# A minibinder against the flavin prenyltransferase UbiX

The target is the flavin prenyltransferase UbiX from *Thermodesulfobium*.

Target sequence: MKKIVIGITGASGIRYALKIIDVLKRECDLCVIYTRAARLVMMDEEGIDISEIKERHGDVKFYDESDFSCKYASGSQRPDAVIVCPCSAATLSSVANGLSSNLLERVCDVALKEGVKLILVFRETPLNLIHIENMKKVAMAGGIILPACPGFYNKPKSVEDMVDFVVAKTLKRIGIDSELLKPWEGDNKS

Starting binder sequence: SLKEEFKIYFELFKILWFQGEEDEAKELMEAVLEEYKDEEDSEDYKELKKEYEEYLKEHEGNQ

Structure prediction before any mutation:
């Protein structure tokens, strides 16, 4: 069973994270790390708090950004992948510059040091050249930048299509079959 | 503006290309060029499109 860390930070796109948790919780050993800023965005975007997410996913382990008791903080335990979704500009900058001031930053730093897959699902508009330079640093260090801005993709035709598209691309990068996004229905109903 | 948006998104395109996401990278740049299609006869648009096409010629043939 793959061991996956999901980091949720303070950027638009909480729905991407909720979909990833929903898809992976049945196939993977999940650990979710959330920032204080992510809780604010959860309330702003979805009208929910982290406590509601914990209730929906009672078999998933959740850690706030200050809880260094997480087994992945030291590098003595290695996840199979780390997905930061959504990844804020602040988190991108911290990871690009090797900061380890909170649990998620520490886990990301360890992932880069140990060659663990690190995927940053980055959603920030408009972009500036500082964002680009930070993305270059992460990419050169072996991390994967995955832009999640809706205007970059013409194929999705609805909000749900865009969520599924970004999630499918994320799962592909960690070697998980995107067929897991499909509904469980046995028949083809509209 | 065209120049500002192209500069930033062309750098993002190069990052995606480096990561092996070549189809998505091309989709990104095609969307930027389509957004500014009304300026396609301008010298700026022509110059920037040429820069992108030259990048493709130099790198797409590598596999």
């Amino acid at each position: 069973m793959k061991k996956i860390v999901i980091g949720i930070t303070g950027a638009s796109g909480i729905r991407y994270a909720l979909k990833i948790i929903d898809v992976l919780k049945r196939e993977c050993d999940l650990c979710v790390i959330y920032t204080r800023a992510a809780r604010l965005v959860m309330m702003d975007e979805e009208g929910i708090d982290i406590s509601e997410i914990k209730e929906r996913h009672g078999d998933v382990k959740f850690y706030d950004e200050s809880d260094f008791s997480c087994k992945y903080a030291s590098g003595s335990q290695r996840p199979d992948a780390v997905i930061v979704c959504p990844c804020s500009a602040a988190t991108l900058s911290s990871v690009a510059n090797g900061l380890s001031s909170n649990l998620l930053e520490r886990v990301c730093d360890v992932a880069l040091k140990e060659g663990v897959k690190l995927i940053l699902v980055f959603r920030e508009t408009p972009l500036n050249l500082i964002h680009i330079e930070n993305m270059k640093k992460v990419a050169m260090a072996g991390g994967i930048i995955l832009p999640a801005c809706p205007g970059f993709y013409n194929k999705p035709k609805s909000v749900e299509d865009m969520v599924d598209f970004v999630v499918a691309k994320t799962l592909k990068r960690i070697g998980i079959d995107s067929e897991l996004l499909k509904p469980w229905e046995g028949d083809n109903k509209s | 503006s065209l120049k500002e948006e192209f500069k930033i998104y062309f750098e993002l395109f190069k990052i995606l290309w480096f990561q092996g996401e070549e189809d998505e990278a091309k989709e990104l740049m095609e969307a930027v060029l389509e957004e500014y299609k009304d300026e396609e006869d301008s010298e700026d648009y022509k110059e920037l499109k040429k820069e992108y096409e030259e990048y493709l010629k130099e790198h797409e043939g590598n596999q």

All structures and binding effects described here are predicted by computation, and none has been measured.

## The first helix and the loop after it

Carrying Glu4 to Leu and Tyr9 to Leu, the binder forms a predicted interaction with the target that is stronger than that of the starting design. In the binder's first helix, Glu4 has no lasting partner, whereas Leu4 rests against the target's Leu129. Tyr9 lies against the target's Leu127 and Phe152, contacts that Leu9 does not hold in this model. The new hydrophobic pairing may outweigh that loss, though neither swap is tested alone. Both are kept, and this mutant becomes the baseline.

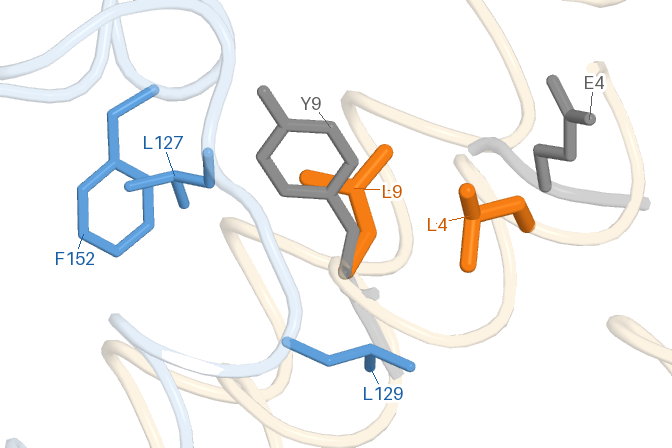
Glu4 to Leu and Tyr9 to Leu near the target's Leu127, Leu129 and Phe152, with old side chains gray, new ones orange and target residues blue. Dashes in these pictures mark polar contacts in a single prediction; the text follows the consensus of the predictions, so the two can differ.

Benchmarked against the baseline, the mutant with Glu21 to Lys and Ala31 to Met ranks far lower for predicted binding. Glu21, in the loop after the binder's first helix, forms a salt bridge with the target's Arg173. Lysine puts a positive charge beside that arginine, and the repulsion is a likely cause of the drop. In the second helix, Met31 gains a contact with the target's Tyr153, which does not rescue the pair. Neither swap is kept.

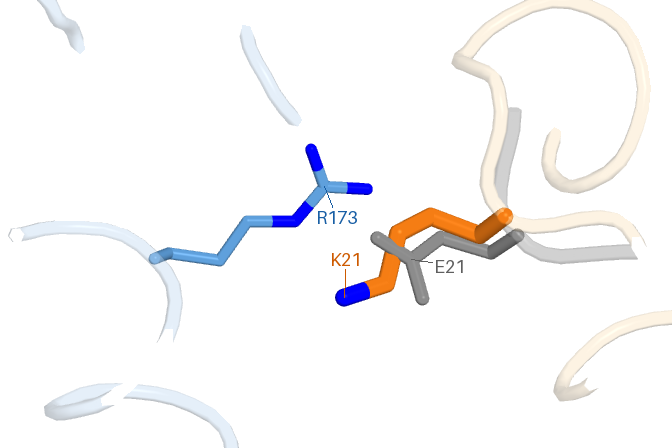
Glu21 to Lys beside the target's Arg173.

The next model pairs Leu12 to Ile with Glu35 to Ile, and they appear to impair binding severely. Leu12, in the first helix, sits against the target's Pro147. Isoleucine meets the target's Leu127 and Ile132 instead, while the binder's Ile8 loses hold of the target's Leu129. Ile35 only grazes the target's Gly151 and Phe152. Isoleucine branches closer to the backbone than leucine, so shape may matter here even when size is conserved. The baseline stands.

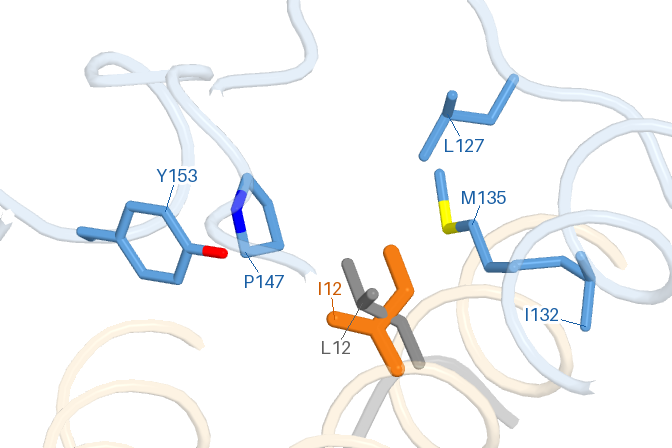
Leu12 to Ile among the target's Leu127, Ile132, Met135 and Pro147.

With Gln19 to Tyr and Glu24 to Val, the binder is predicted to hold the target far more weakly than the baseline does. Tyr19, at the end of the first helix, preserves glutamine's hydrogen bond to the backbone of the target's Ile145 and also bonds to that of Gly143. Val24, in the second helix, trades a salt bridge with the target's Lys169 for packing against Cys149, Tyr153 and Phe165. Other contacts appear, but the binder's Ile15 leaves the target's Lys136, and its Phe18 leaves the target's Ala139 and Met140. The missing charge pair or the disturbed helix packing could be responsible, and both swaps are dropped.

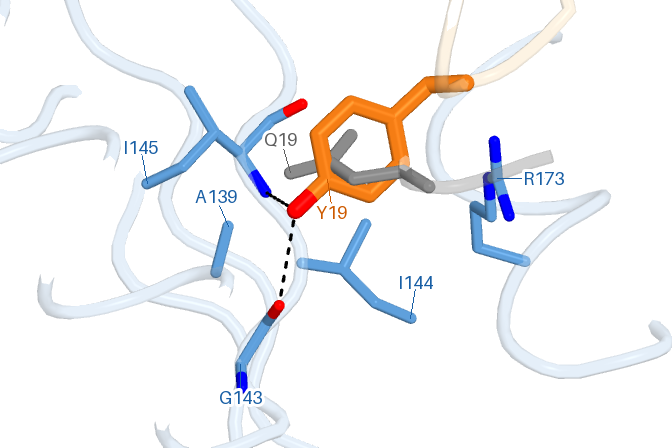
Gln19 to Tyr near the target's Gly143, Ile144, Ile145 and Arg173.

Set against the baseline, the mutant with Ile8 to Arg and Ile15 to Thr ranks far lower for computed binding. The binder's Ile8 nestles among the target's Leu127, Asn128, Leu129 and Ile132, and its Ile15 covers the target's Met135, Lys136 and Ile145. The mutant cannot be placed reliably on the target, so its contacts are unknown. Charged or polar side chains plausibly suit these largely nonpolar patches poorly. Both isoleucines stay.

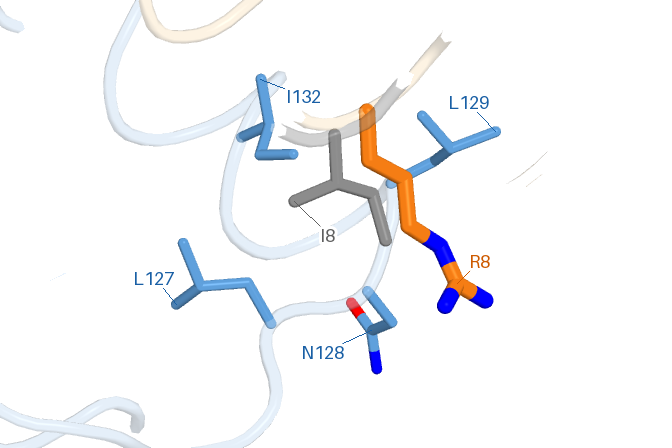
Ile8 to Arg with the target's Leu127, Asn128, Leu129 and Ile132.

Modeled together, Leu12 to Met and Gln19 to Met appear to weaken binding greatly. Met12 retains the target's Pro147 and also reaches Ile132 and Met135. Met19 still lies along the target's Ile144 and Ile145, but it lacks glutamine's amide, and the hydrogen bond to the Ile145 backbone disappears. The binder's Ile15 also parts from that residue. Extra nonpolar contact may be a poor exchange for a well-placed hydrogen bond, and the mutant is set aside.

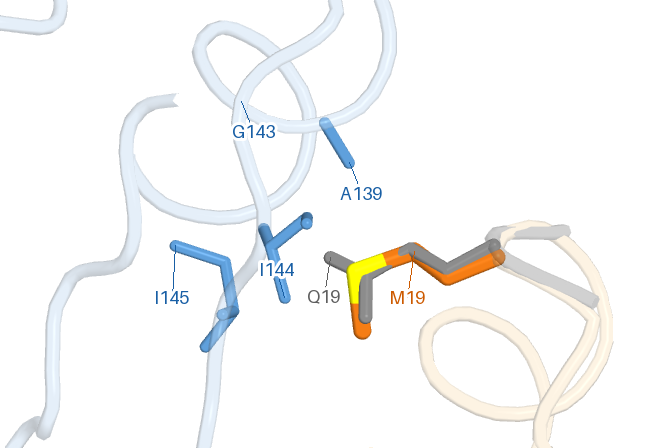
Gln19 to Met beside the target's Ala139, Gly143, Ile144 and Ile145.

## Around the target's Arg173, Lys169 and Leu129

Carrying Lys7 to Val and Glu21 to Asn, the binder forms a weaker predicted interaction than the baseline. The long chain of Lys7 leans on the target's Leu129, which the short valine scarcely reaches. Asn21 hydrogen-bonds to the target's Arg173 but offers it no opposite charge. Either loss could explain the decline, which comes despite a new salt bridge from the binder's Glu27 to the target's Lys169. Neither swap is retained.

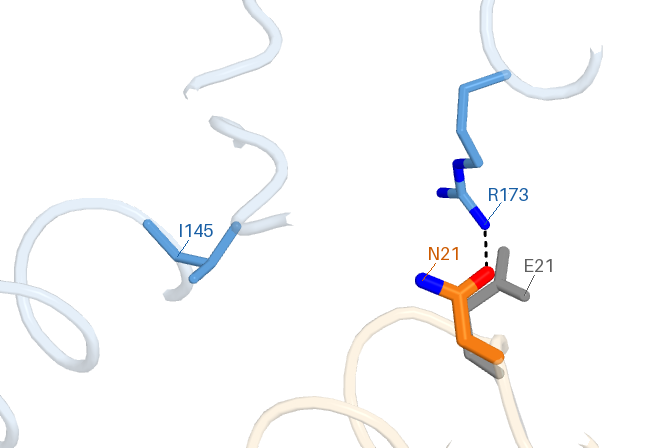
Glu21 to Asn near the target's Ile145 and Arg173.

Compared with the baseline, the mutant with Lys7 to Tyr and Glu24 to Asp ranks about equally for predicted binding. Tyr7 takes over the contact with the target's Leu129. Asp24 keeps the salt bridge to the target's Lys169, though without glutamate's packing against that residue. Each replacement seems to do the main job of its predecessor, and the baseline is unchanged.

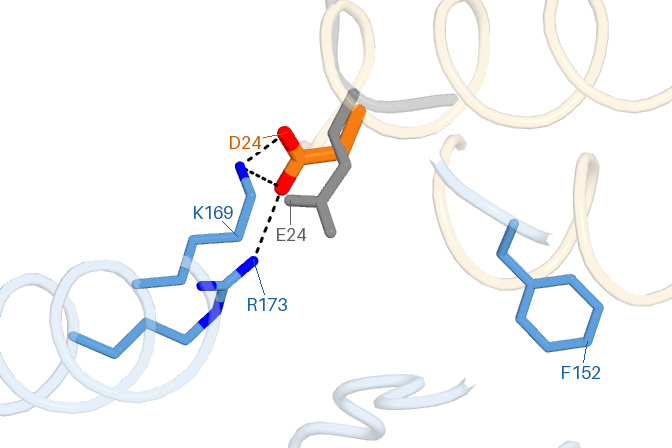
Glu24 to Asp with the target's Phe152, Lys169 and Arg173.

What is modeled next is Ile8 to Tyr with Leu12 to Phe, and the pair appears to impair binding severely. No dependable bound arrangement emerges. In the baseline, Ile8 fits against the target's surface from Leu127 to Ile132, and Leu12 against the target's Pro147. Aromatic rings may be the wrong shape for one or both sites, although there are no new contacts to confirm this. Both swaps are discarded.

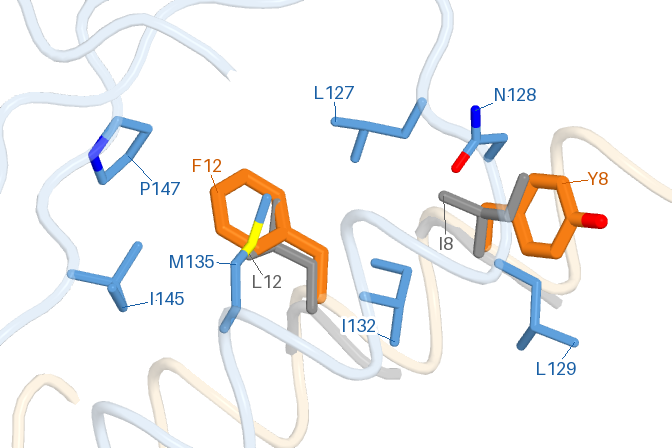
Ile8 to Tyr and Leu12 to Phe near the target's Leu127, Leu129, Ile132 and Pro147.

## Along the second helix

With Glu24 to Lys and Glu35 to Gln, the binder's computed interaction is far weaker than the baseline's. Lys24 cannot form a salt bridge with the target's Lys169 and merely brushes that residue and Phe165. Position 35 has no stable contact before or after. In the first helix, Leu12 and Ile15 lose the target's Pro147 and Ile145, respectively. The charge reversal is the likelier cause, perhaps by shifting how the binder sits. The baseline stands.

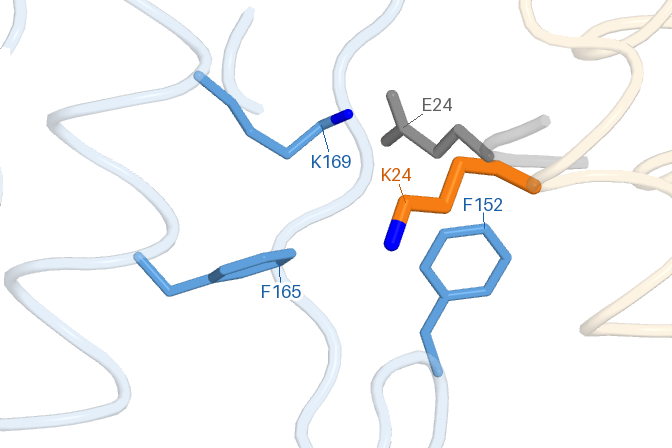
Glu24 to Lys near the target's Phe152, Phe165 and Lys169.

Benchmarked against the baseline, the mutant with Ala25 to Asn and Glu27 to Ile ranks lower for predicted binding. Neither new side chain engages the target, and of the old ones only Glu27 so much as skims the target's Phe152. Elsewhere, the binder's Ile15 and Glu21 lose their packing against the target's Ile145 and Arg173. Contacts at the swapped positions do not explain the result, so the effect may be indirect. Neither swap is kept.

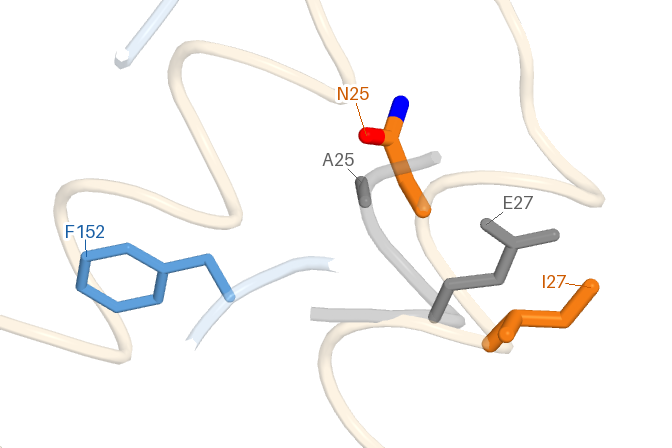
Ala25 to Asn and Glu27 to Ile with the target's Phe152.

Modeling Leu33 to Phe with Gln63 to Asn suggests that binding is essentially unaffected. Position 33 is in the second helix and position 63 ends the binder's chain. Neither holds a contact with the target in either form, which fits the neutral result. The swaps are not carried forward.

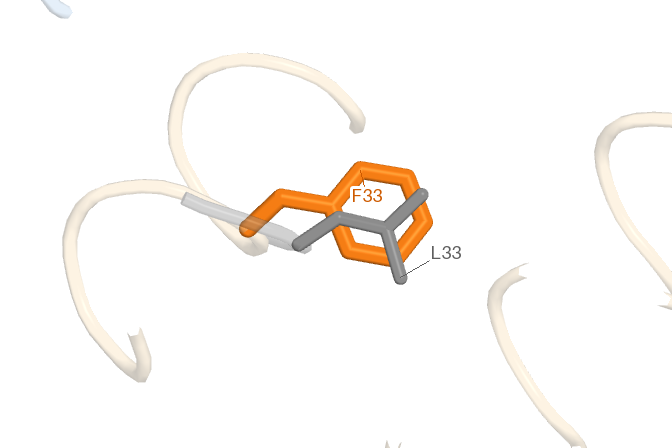
Leu33 to Phe, with no target residue close enough to draw.

## Around the target's Pro147, Tyr153 and Arg173

Carrying Leu16 to Glu and Glu27 to Gln, the binder is expected to bind more weakly than the baseline. In the first helix, Glu16 keeps leucine's contact with the target's Pro147 and adds a salt bridge to Lys169. Gln27 settles against the target's Tyr153, while the binder's Ile15 loses the target's Ile145. One reading is that stripping water from a carboxylate beside a nonpolar proline costs more than the salt bridge returns. Both swaps are dropped.

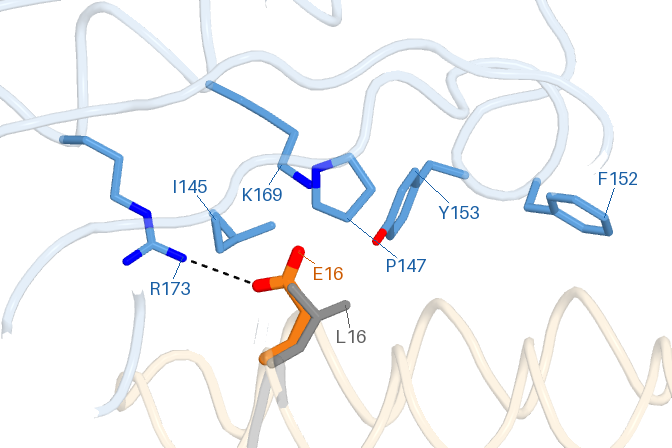
Leu16 to Glu among the target's Ile145, Pro147, Tyr153 and Lys169.

Relative to the baseline, the mutant with Leu16 to Phe and Glu21 to Phe ranks lower for computed binding. Phe16 meets the target's Pro147 as leucine does, and the binder's Ile15 again loses the target's Ile145. Phe21 lies against the target's Ile144 and Arg173, but the salt bridge is gone. Together with the lysine and asparagine mutants, this suggests that position 21 needs a negative charge. The baseline is retained.

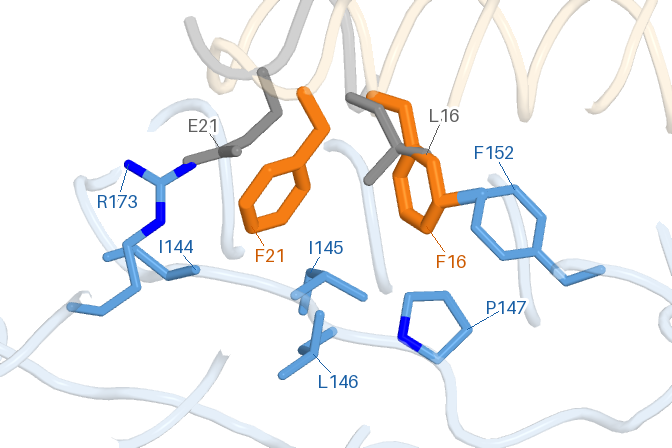
Leu16 to Phe and Glu21 to Phe near the target's Ile144, Pro147 and Arg173.

What is modeled here is Glu21 to Asp with Glu24 to Asp, and the pair appears to enhance binding. Asp21 keeps the salt bridge to the target's Arg173 while giving up its packing there, and Asp24 keeps both kinds of contact with the target's Lys169. The contacts alone do not explain the gain. Aspartate is shorter and may lose less freedom on pairing, but Asp24 also occurs in an earlier neutral mutant, and neither swap can be credited alone. Both enter the new baseline.

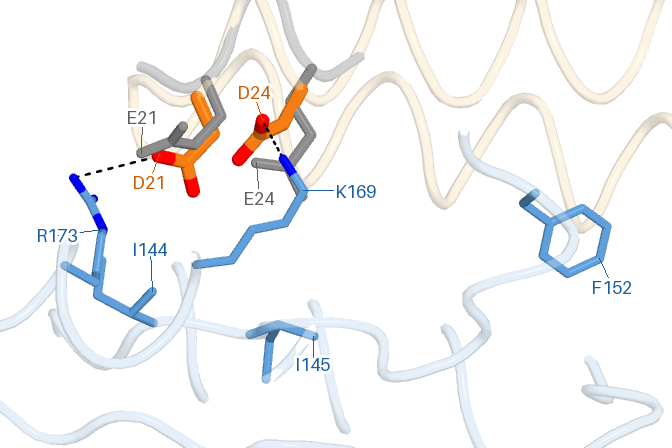
Glu21 to Asp and Glu24 to Asp beside the target's Lys169 and Arg173.

With Lys26 to Ile and Ala31 to Gly, the binder forms a predicted interaction that roughly matches that of the new baseline. Both positions are in the second helix. Position 26 has no persistent partner in either form, and Gly31 gives up only alanine's glancing contact with the target's Phe152 and Tyr153. Little changes at the interface, and neither swap is adopted.

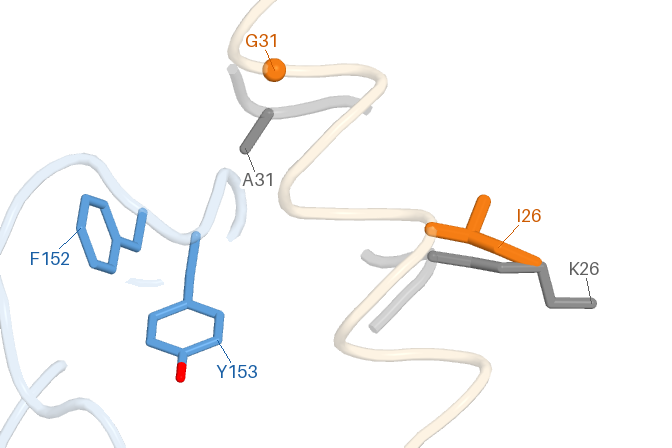
Lys26 to Ile and Ala31 to Gly with the target's Phe152 and Tyr153.

## The interface as a whole

The best design carries Glu4 to Leu, Tyr9 to Leu, Glu21 to Asp and Glu24 to Asp. It ranks far above the starting design for predicted binding, and its interface is modeled with confidence.

Final binder sequence: SLKLEFKILFELFKILWFQGDEDDAKELMEAVLEEYKDEEDSEDYKELKKEYEEYLKEHEGNQ

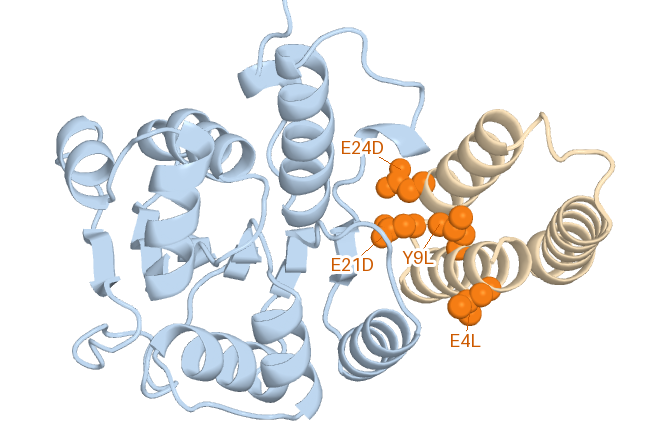
The final complex, with the target pale blue, the binder pale orange and the side chains that differ from the start as orange spheres.

The predictions favor a first helix with a largely aliphatic binding face. Leu4 and Ile8 cover the region around the target's Leu129, Leu12 and Leu16 meet its Pro147, and Ile15 and Phe18 lie along its helix from Met135 to Met140. In the final model, the binder's Leu9 and Leu28 also rest against the target's Phe152.

Among polar contacts, the predictions favor Gln19, which hydrogen-bonds to the backbone of the target's Ile145, and acids at binder positions 21 and 24, facing the target's Arg173 and Lys169. Aspartate at both is the best combination tried. The binder's Glu11 pairs with the target's Lys136 but is never varied.

Because the swaps come in pairs, advice on any one position is an inference. The predictions disfavor removing or reversing the charge at 21 or 24, replacing Gln19, and putting polar or aromatic side chains in place of the aliphatic ones from 8 to 16. At position 12, even isoleucine and methionine appear only in mutants with far weaker predicted binding. Side-chain shape and complementary charge seem to matter more to this target than added contact.